Client: The target is an MmcQ/YjbR family DNA-binding protein: MASAESFTRIAIALPDTVSAPHFDRTAFRVKRIFATLAGDGLSANIKFELDEQEFKCQLAPDLFQAIDNGWGRQGWTTMWLAPATDEDVQAALRMAHGHALGPAKKKR

The starting minibinder is: PEEESAAEDDLRMFRLWKRLKRELRAAAAAAGEDDDEEGFNEAVMTRLREAFREKFRGYYAARASQ

Computed backbone of the complex, before any changes:
């Protein structure tokens, strides 16, 4: 079972990743923010590429849900931590982190 | 190192998922059955779960017991 603490530990272990407070959330970034953790510790928002978002939401619909607005259309996806394993968190964060290291993706 | 392996497995599943979507969509179009997106997605996921059965065994068992 993943938690706010295990999510944070996994995130900051990624290369060049820092955390910073963002209102009542914690943001994780390298050059760009790729994840945020909700203040209540129950969920996180993670930025995937659109194909990755579709894949995660189909694979594990109870874990991952695209945000139903413009942020979701850019790849922002809610991940619920209680039903997730640390392995789930690690895979998701490494996927999002890899995109945040490079230059921003082209707009479409 | 185990973190990298988990991410590699996830990437492998994602790549297969993409390929299966493309192949099954093409086959459905050739058969004239290109209307049912939900049935199509279910077929893709079934194939994906079979290909990665060992990885999914623990994941689905844990979720099924909830």

Consultant: All structures and binding outcomes here are computed predictions, not laboratory measurements.

Client: The first mutant is L11Q/F52V. Neither binder residue is in steady contact with the target. What happens?

Consultant: Predicted binding is essentially unchanged, so the starting design remains the parent, the best so far. Binder V52 and R49 now rest against target L59, with no evident benefit.

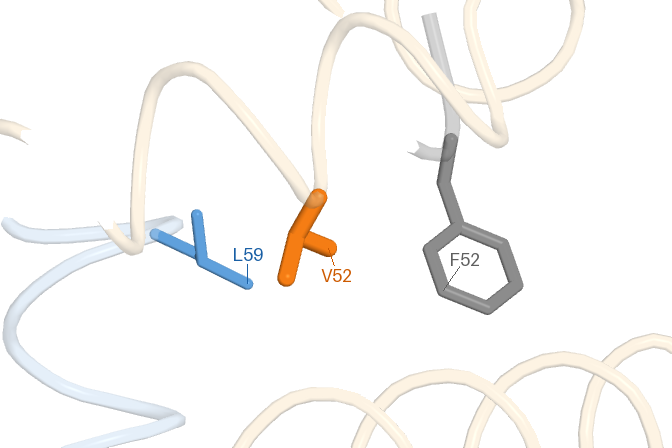
F52V near target L59, with the old binder overlaid on the new pose, the old side chain gray, the new orange and the target blue. Dashes in these pictures mark polar contacts in a single prediction; some don't hold up in repeat predictions, and the text doesn't count them.

Client: What about E2P/D9L/Y60F? Only Y60 reaches the target, grazing L59.

Consultant: It outperforms the parent in silico and replaces it. F60 packs against target L59, while P2 and L9 stay off the interface. Dropping tyrosine's hydroxyl may suit that hydrophobic neighbor, though no swap is isolated.

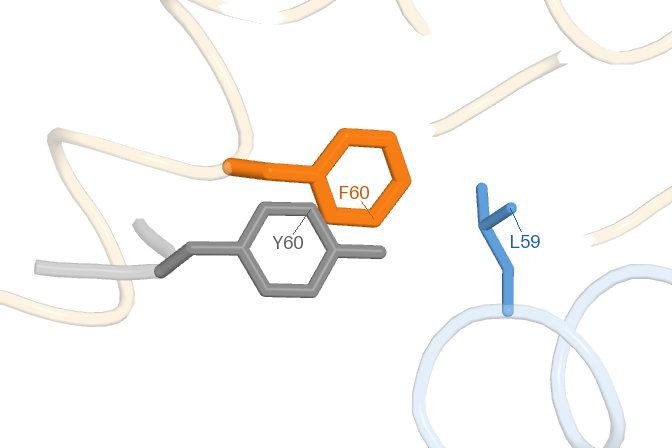
Y60F beside target L59.

Client: In P1N/D10S/F52V, P1 has no partner, D10 forms a salt bridge with target K56 and touches A91, and F52 in this parent meets target L59.

Consultant: Predicted binding is improved, and all three swaps carry forward. S10 hydrogen-bonds to target K56, and binder R53 joins V52 against target L59. A small polar residue may fit position 10 better than an acid, but the other swaps could contribute.

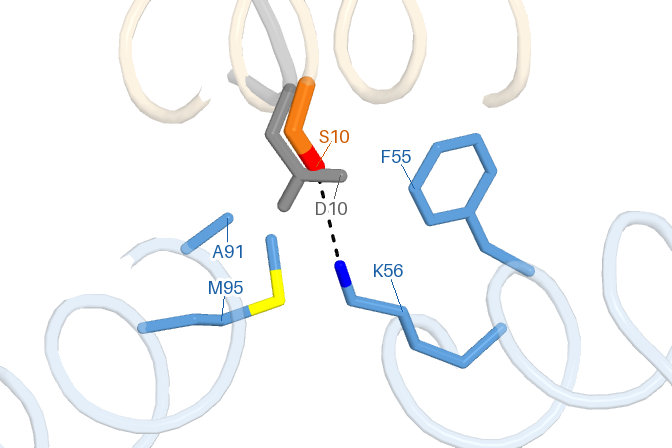
D10S among target F55, K56, A91 and M95.

Client: How does K21Y/Q66D fare? K21 forms a salt bridge with target E54, and Q66 brushes target T85.

Consultant: It is inferior by the score. Neither new residue holds a contact, and binder W17 loses its hydrogen bond to target E54. That acid probably prefers a positively charged partner.

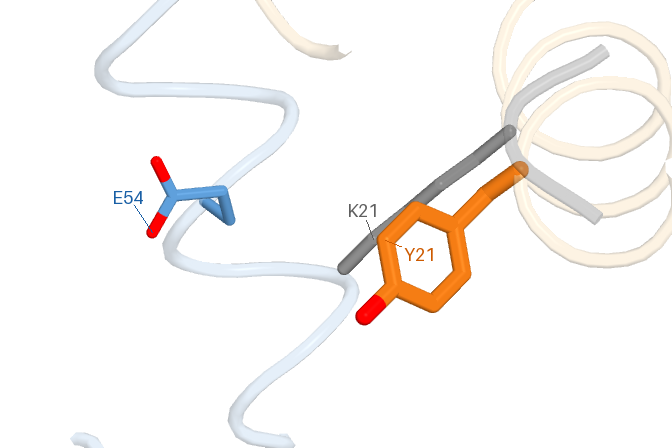
K21Y near target E54.

Client: And K18R/E38G? K18 lightly touches target D51, while E38 has no lasting contact.

Consultant: The predicted effect is neutral, and the parent stays. R18 keeps the charge and the faint contact. Binder K21 adds packing against target E54, apparently to little effect.

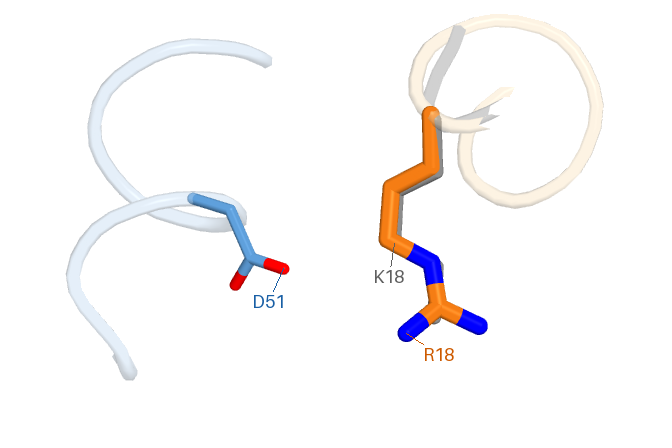
K18R near target D51.

Client: Next is R49I/V52T/F60L. All three original residues lie against target L59, and R49 also packs against and hydrogen-bonds to target Q58.

Consultant: This mutant is far less likely to bind, by the model. T52 still meets target L59, but I49 keeps only the Q58 packing, and L60 merely skims target E87 and D88. Binder W17 loses its hydrogen bond to target E54, and binder R63 its salt bridge to target D88. Uncovering L59 is a plausible cause.

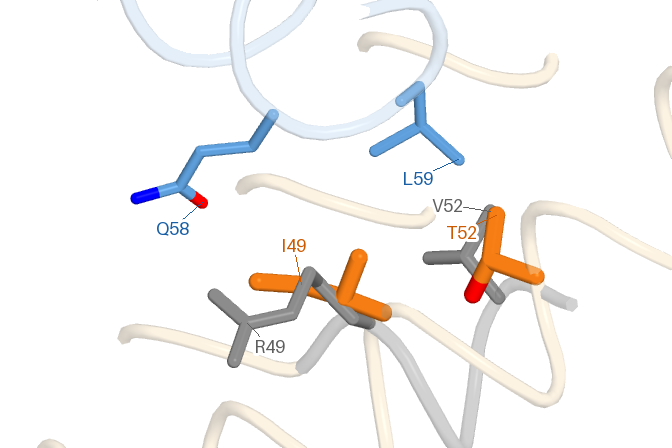
R49I and V52T with target Q58 and L59.

Client: What of M45S/R49N/Q66K? M45 rests on target E54 and Q58, R49 on target Q58 and L59, and Q66 grazes target T85.

Consultant: Predicted binding is sharply reduced. S45 hydrogen-bonds to Q58, but N49 hardly reaches Q58 or L59. Binder W17 gains contact with target D51 while losing its E54 hydrogen bond and its packing on Q58 and L59. Short polar side chains seem unable to replace the packing of long ones.

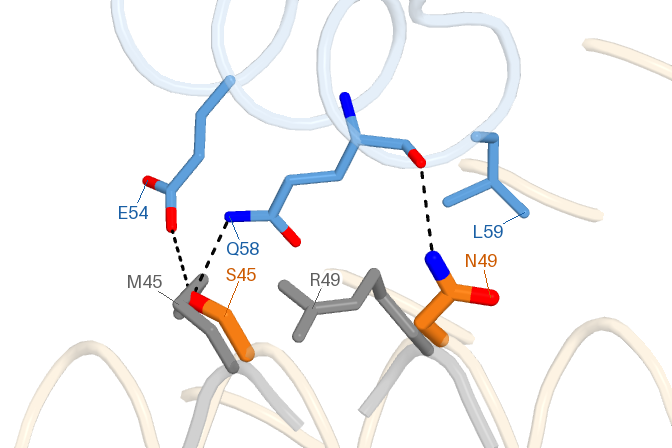
M45S and R49N with target E54, Q58 and L59.

Client: D35N/D36G changes binder loop residues with no stable target contact. Does it matter?

Consultant: It performs about like the parent in silico and is not kept. The new residues also stay clear of the target, suggesting these charges matter little.

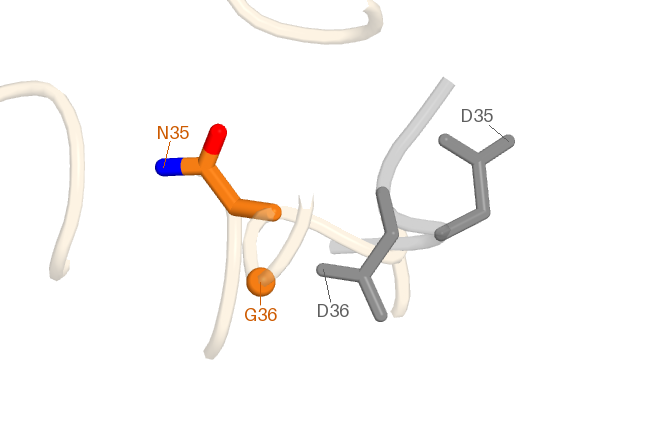
D35N and D36G, with the old binder overlaid on the new pose and no target residue close enough to draw.

Client: Consider F14H/K21I/Q66I. F14 nestles against target D51, E52, F55 and M95, K21 pairs with target E54, and Q66 brushes target T85.

Consultant: The predicted effect is strongly negative. The binder cannot be placed reliably, so its new contacts are unknown. Losing both a hydrophobic ring and a salt bridge could explain this.

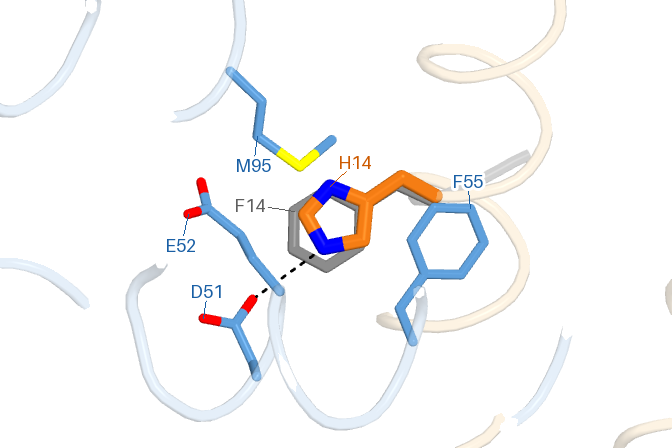
F14H with target D51, E52, F55 and M95.

Client: In A6G/S10E/R63S, A6 touches target E87, S10 hydrogen-bonds to target K56, and R63 forms a salt bridge with target D88.

Consultant: It is far inferior by the score. G6 makes a backbone hydrogen bond to E87, E10 forms a salt bridge with K56 and meets target A91, and S63 loses D88. Pairing an acid with K56 apparently cannot offset the costs, which may include that lost bridge and a helix loosened by glycine.

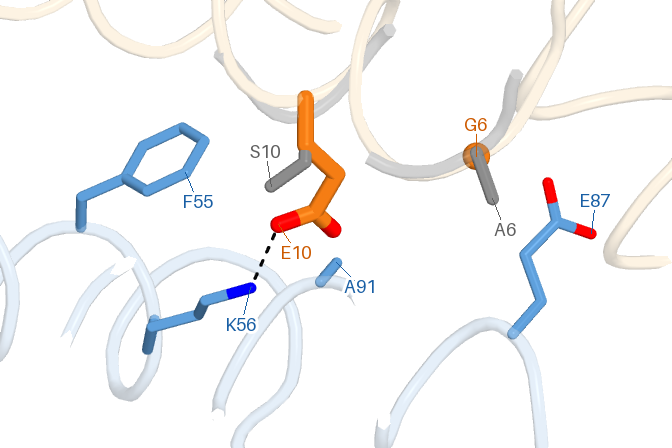
S10E and A6G with target F55, K56, E87 and A91.

Client: And A6Y/M13W/W17S? A6 sits against target E87, and M13 against target F55. W17 spans target E54, F55, Q58 and L59, hydrogen-bonding to E54.

Consultant: It underperforms heavily in silico, and no trustworthy pose emerges. Serine cannot cover the surface that tryptophan does, and the bulkier residues at 6 and 13 may also crowd the interface.

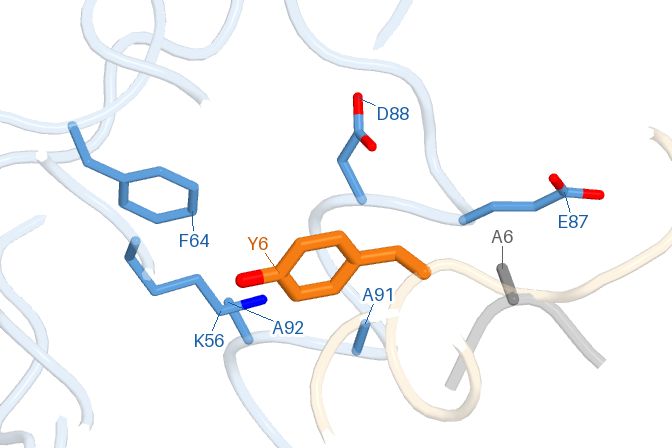
A6Y overlaid on the earlier design's pose, with target K56, F64, E87, D88, A91 and A92.

Client: A6H/W17N/R49H also changes A6 and W17, along with R49, the partner of target Q58 and L59.

Consultant: By the model, this mutant is much less likely to bind. Its placement is again uncertain. Losing W17's broad ring is a likely cause, but both mutants that remove it also enlarge A6, so the effects cannot be separated.

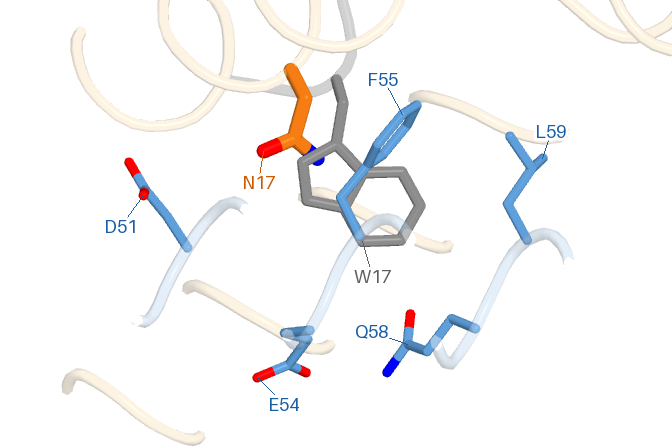
W17N with target D51, E54, F55, Q58 and L59.

Client: What does A7P/R49P/Y59H do? A7 lies against target A91 and R94, R49 against target Q58 and L59, and binder Y59 skims target D88.

Consultant: Predicted binding is greatly reduced. P7 keeps its neighbors and adds target Q90, but the binder shifts, P49 loses contact, and V52 leaves target L59. Target E54 loses its W17 hydrogen bond and M45 packing, and now has the like charge of binder E37 nearby. The prolines probably distort their helices.

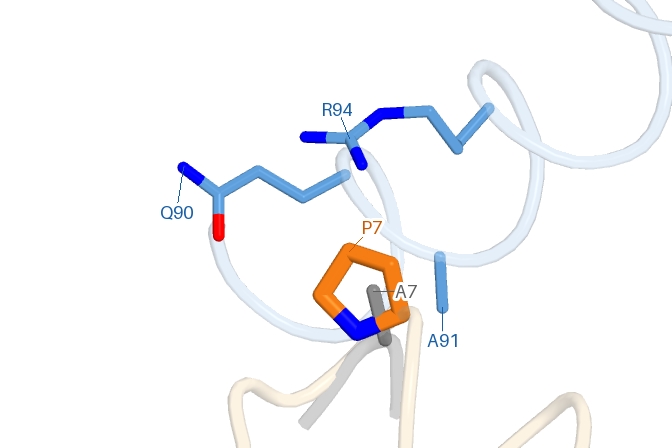
A7P with target Q90, A91 and R94.

Client: How about A7G/F60L/Q66L? A7 meets target A91 and R94, F60 covers target L59, and Q66 grazes target T85.

Consultant: The predicted effect is large and negative. G7 scarcely reaches A91, and neither leucine holds a contact. Both mutants containing F60L lose that position's packing on L59, suggesting the ring's reach matters, though losing alanine's methyl group may hurt too.

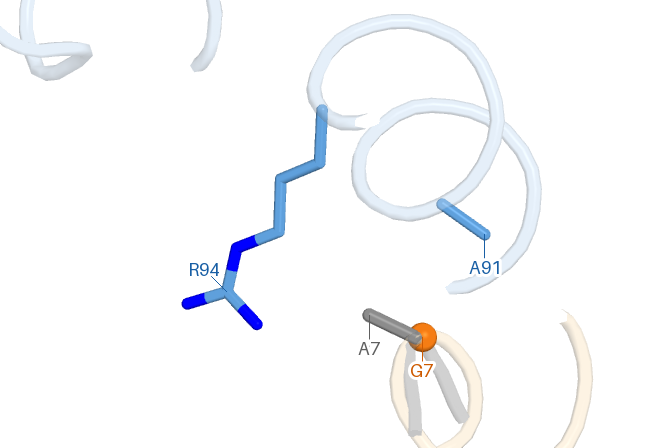
A7G with target A91 and R94.

Client: In K18R/A61E, K18 lightly touches target D51, and A61 has no steady partner. What follows?

Consultant: It is superior by the score and becomes the parent. R18 still only brushes D51, and E61 stays off the target, so the contacts do not explain the gain. K18R was neutral alongside E38G, so arginine cannot simply take the credit.

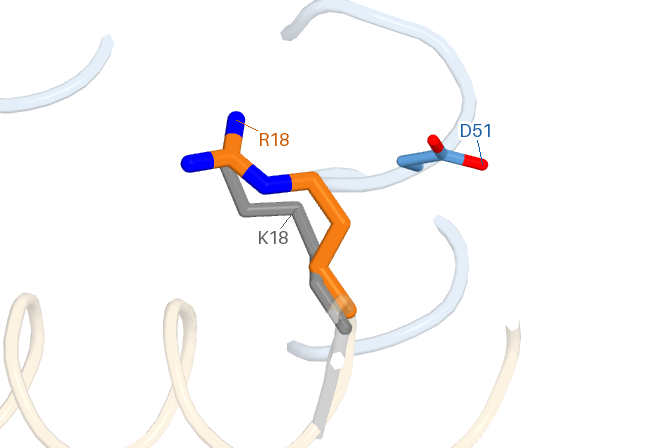
K18R beside target D51.

Client: And L11Q/L20T/E37D, at binder positions without regular target contact?

Consultant: Predicted binding is about unchanged, so the parent stands. Q11 just reaches target M95, seemingly too lightly to matter, and the others stay off the interface.

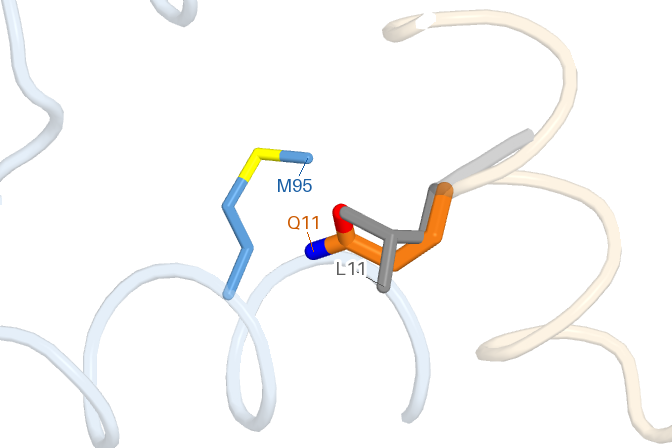
L11Q near target M95.

Client: L11Q/G39P/T46A likewise changes residues without regular target contact. How does it compare?

Consultant: It underperforms the parent in silico. Q11 again grazes target M95, while binder R49 loses its packing on target L59. Since L11Q appears in neutral mutants, suspicion falls on the helix 2 swaps, perhaps especially the proline.

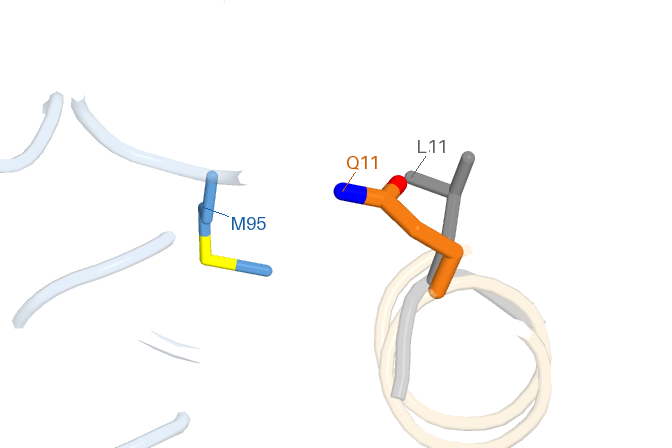
L11Q beside target M95.

Client: What about A6G/K21L/F60M? A6 touches target E87, K21 pairs with target E54, and F60 rests on target L59.

Consultant: It is far less likely to bind, by the model. G6 only skims target A91, L21 and M60 hold no contacts, and binder W17 loses its hydrogen bond to E54. Several losses probably add up.

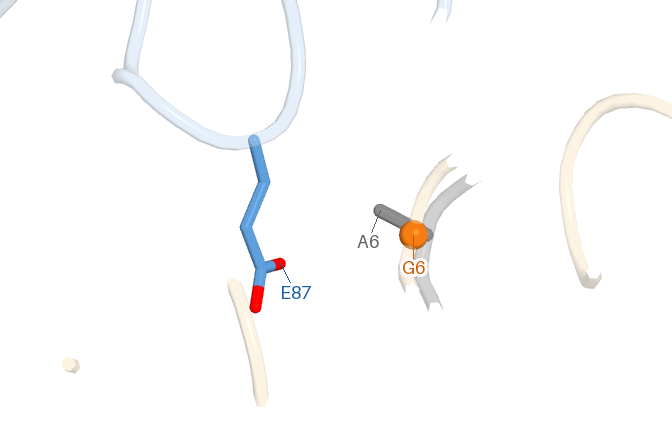
A6G near target E87.

Client: Which design is best overall?

Consultant: The one carrying P1N/E2P/D9L/D10S/K18R/F52V/Y60F/A61E. It is far superior to the start by the score, and its interface is predicted with confidence.

Its sequence is: NPEESAAELSLRMFRLWRRLKRELRAAAAAAGEDDDEEGFNEAVMTRLREAVREKFRGYFEARASQ

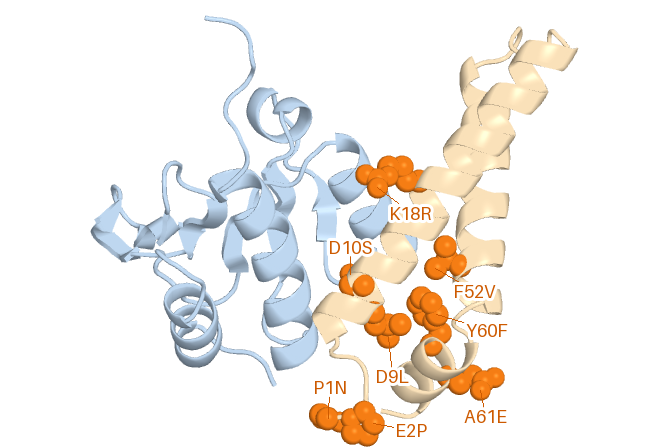
The whole final complex, with the target pale blue, the binder pale orange and side chains that differ from the start as orange spheres.

Client: What does this target want from a binder?

Consultant: The predictions favor broad packing over target F55, Q58 and L59. Binder helix 1 supplies M13 and the aromatic F14 and W17. Helix 2 adds the long side chains of M45, R49 and R53, plus V52, and helix 3 places the ring of F60 on target L59.

Around that patch, they favor positive charges at binder 21 and 63, facing target E54 and D88, and a small hydrogen-bonding serine at 10, facing target K56. Alanines at binder 6 and 7 fit against target E87, A91 and R94.

They disfavor mutants that remove those rings or salt bridges, shorten M45 or R49, put glycine or bulky residues in place of those alanines, or introduce helical prolines. Because the swaps come in groups, each single-position preference remains an inference.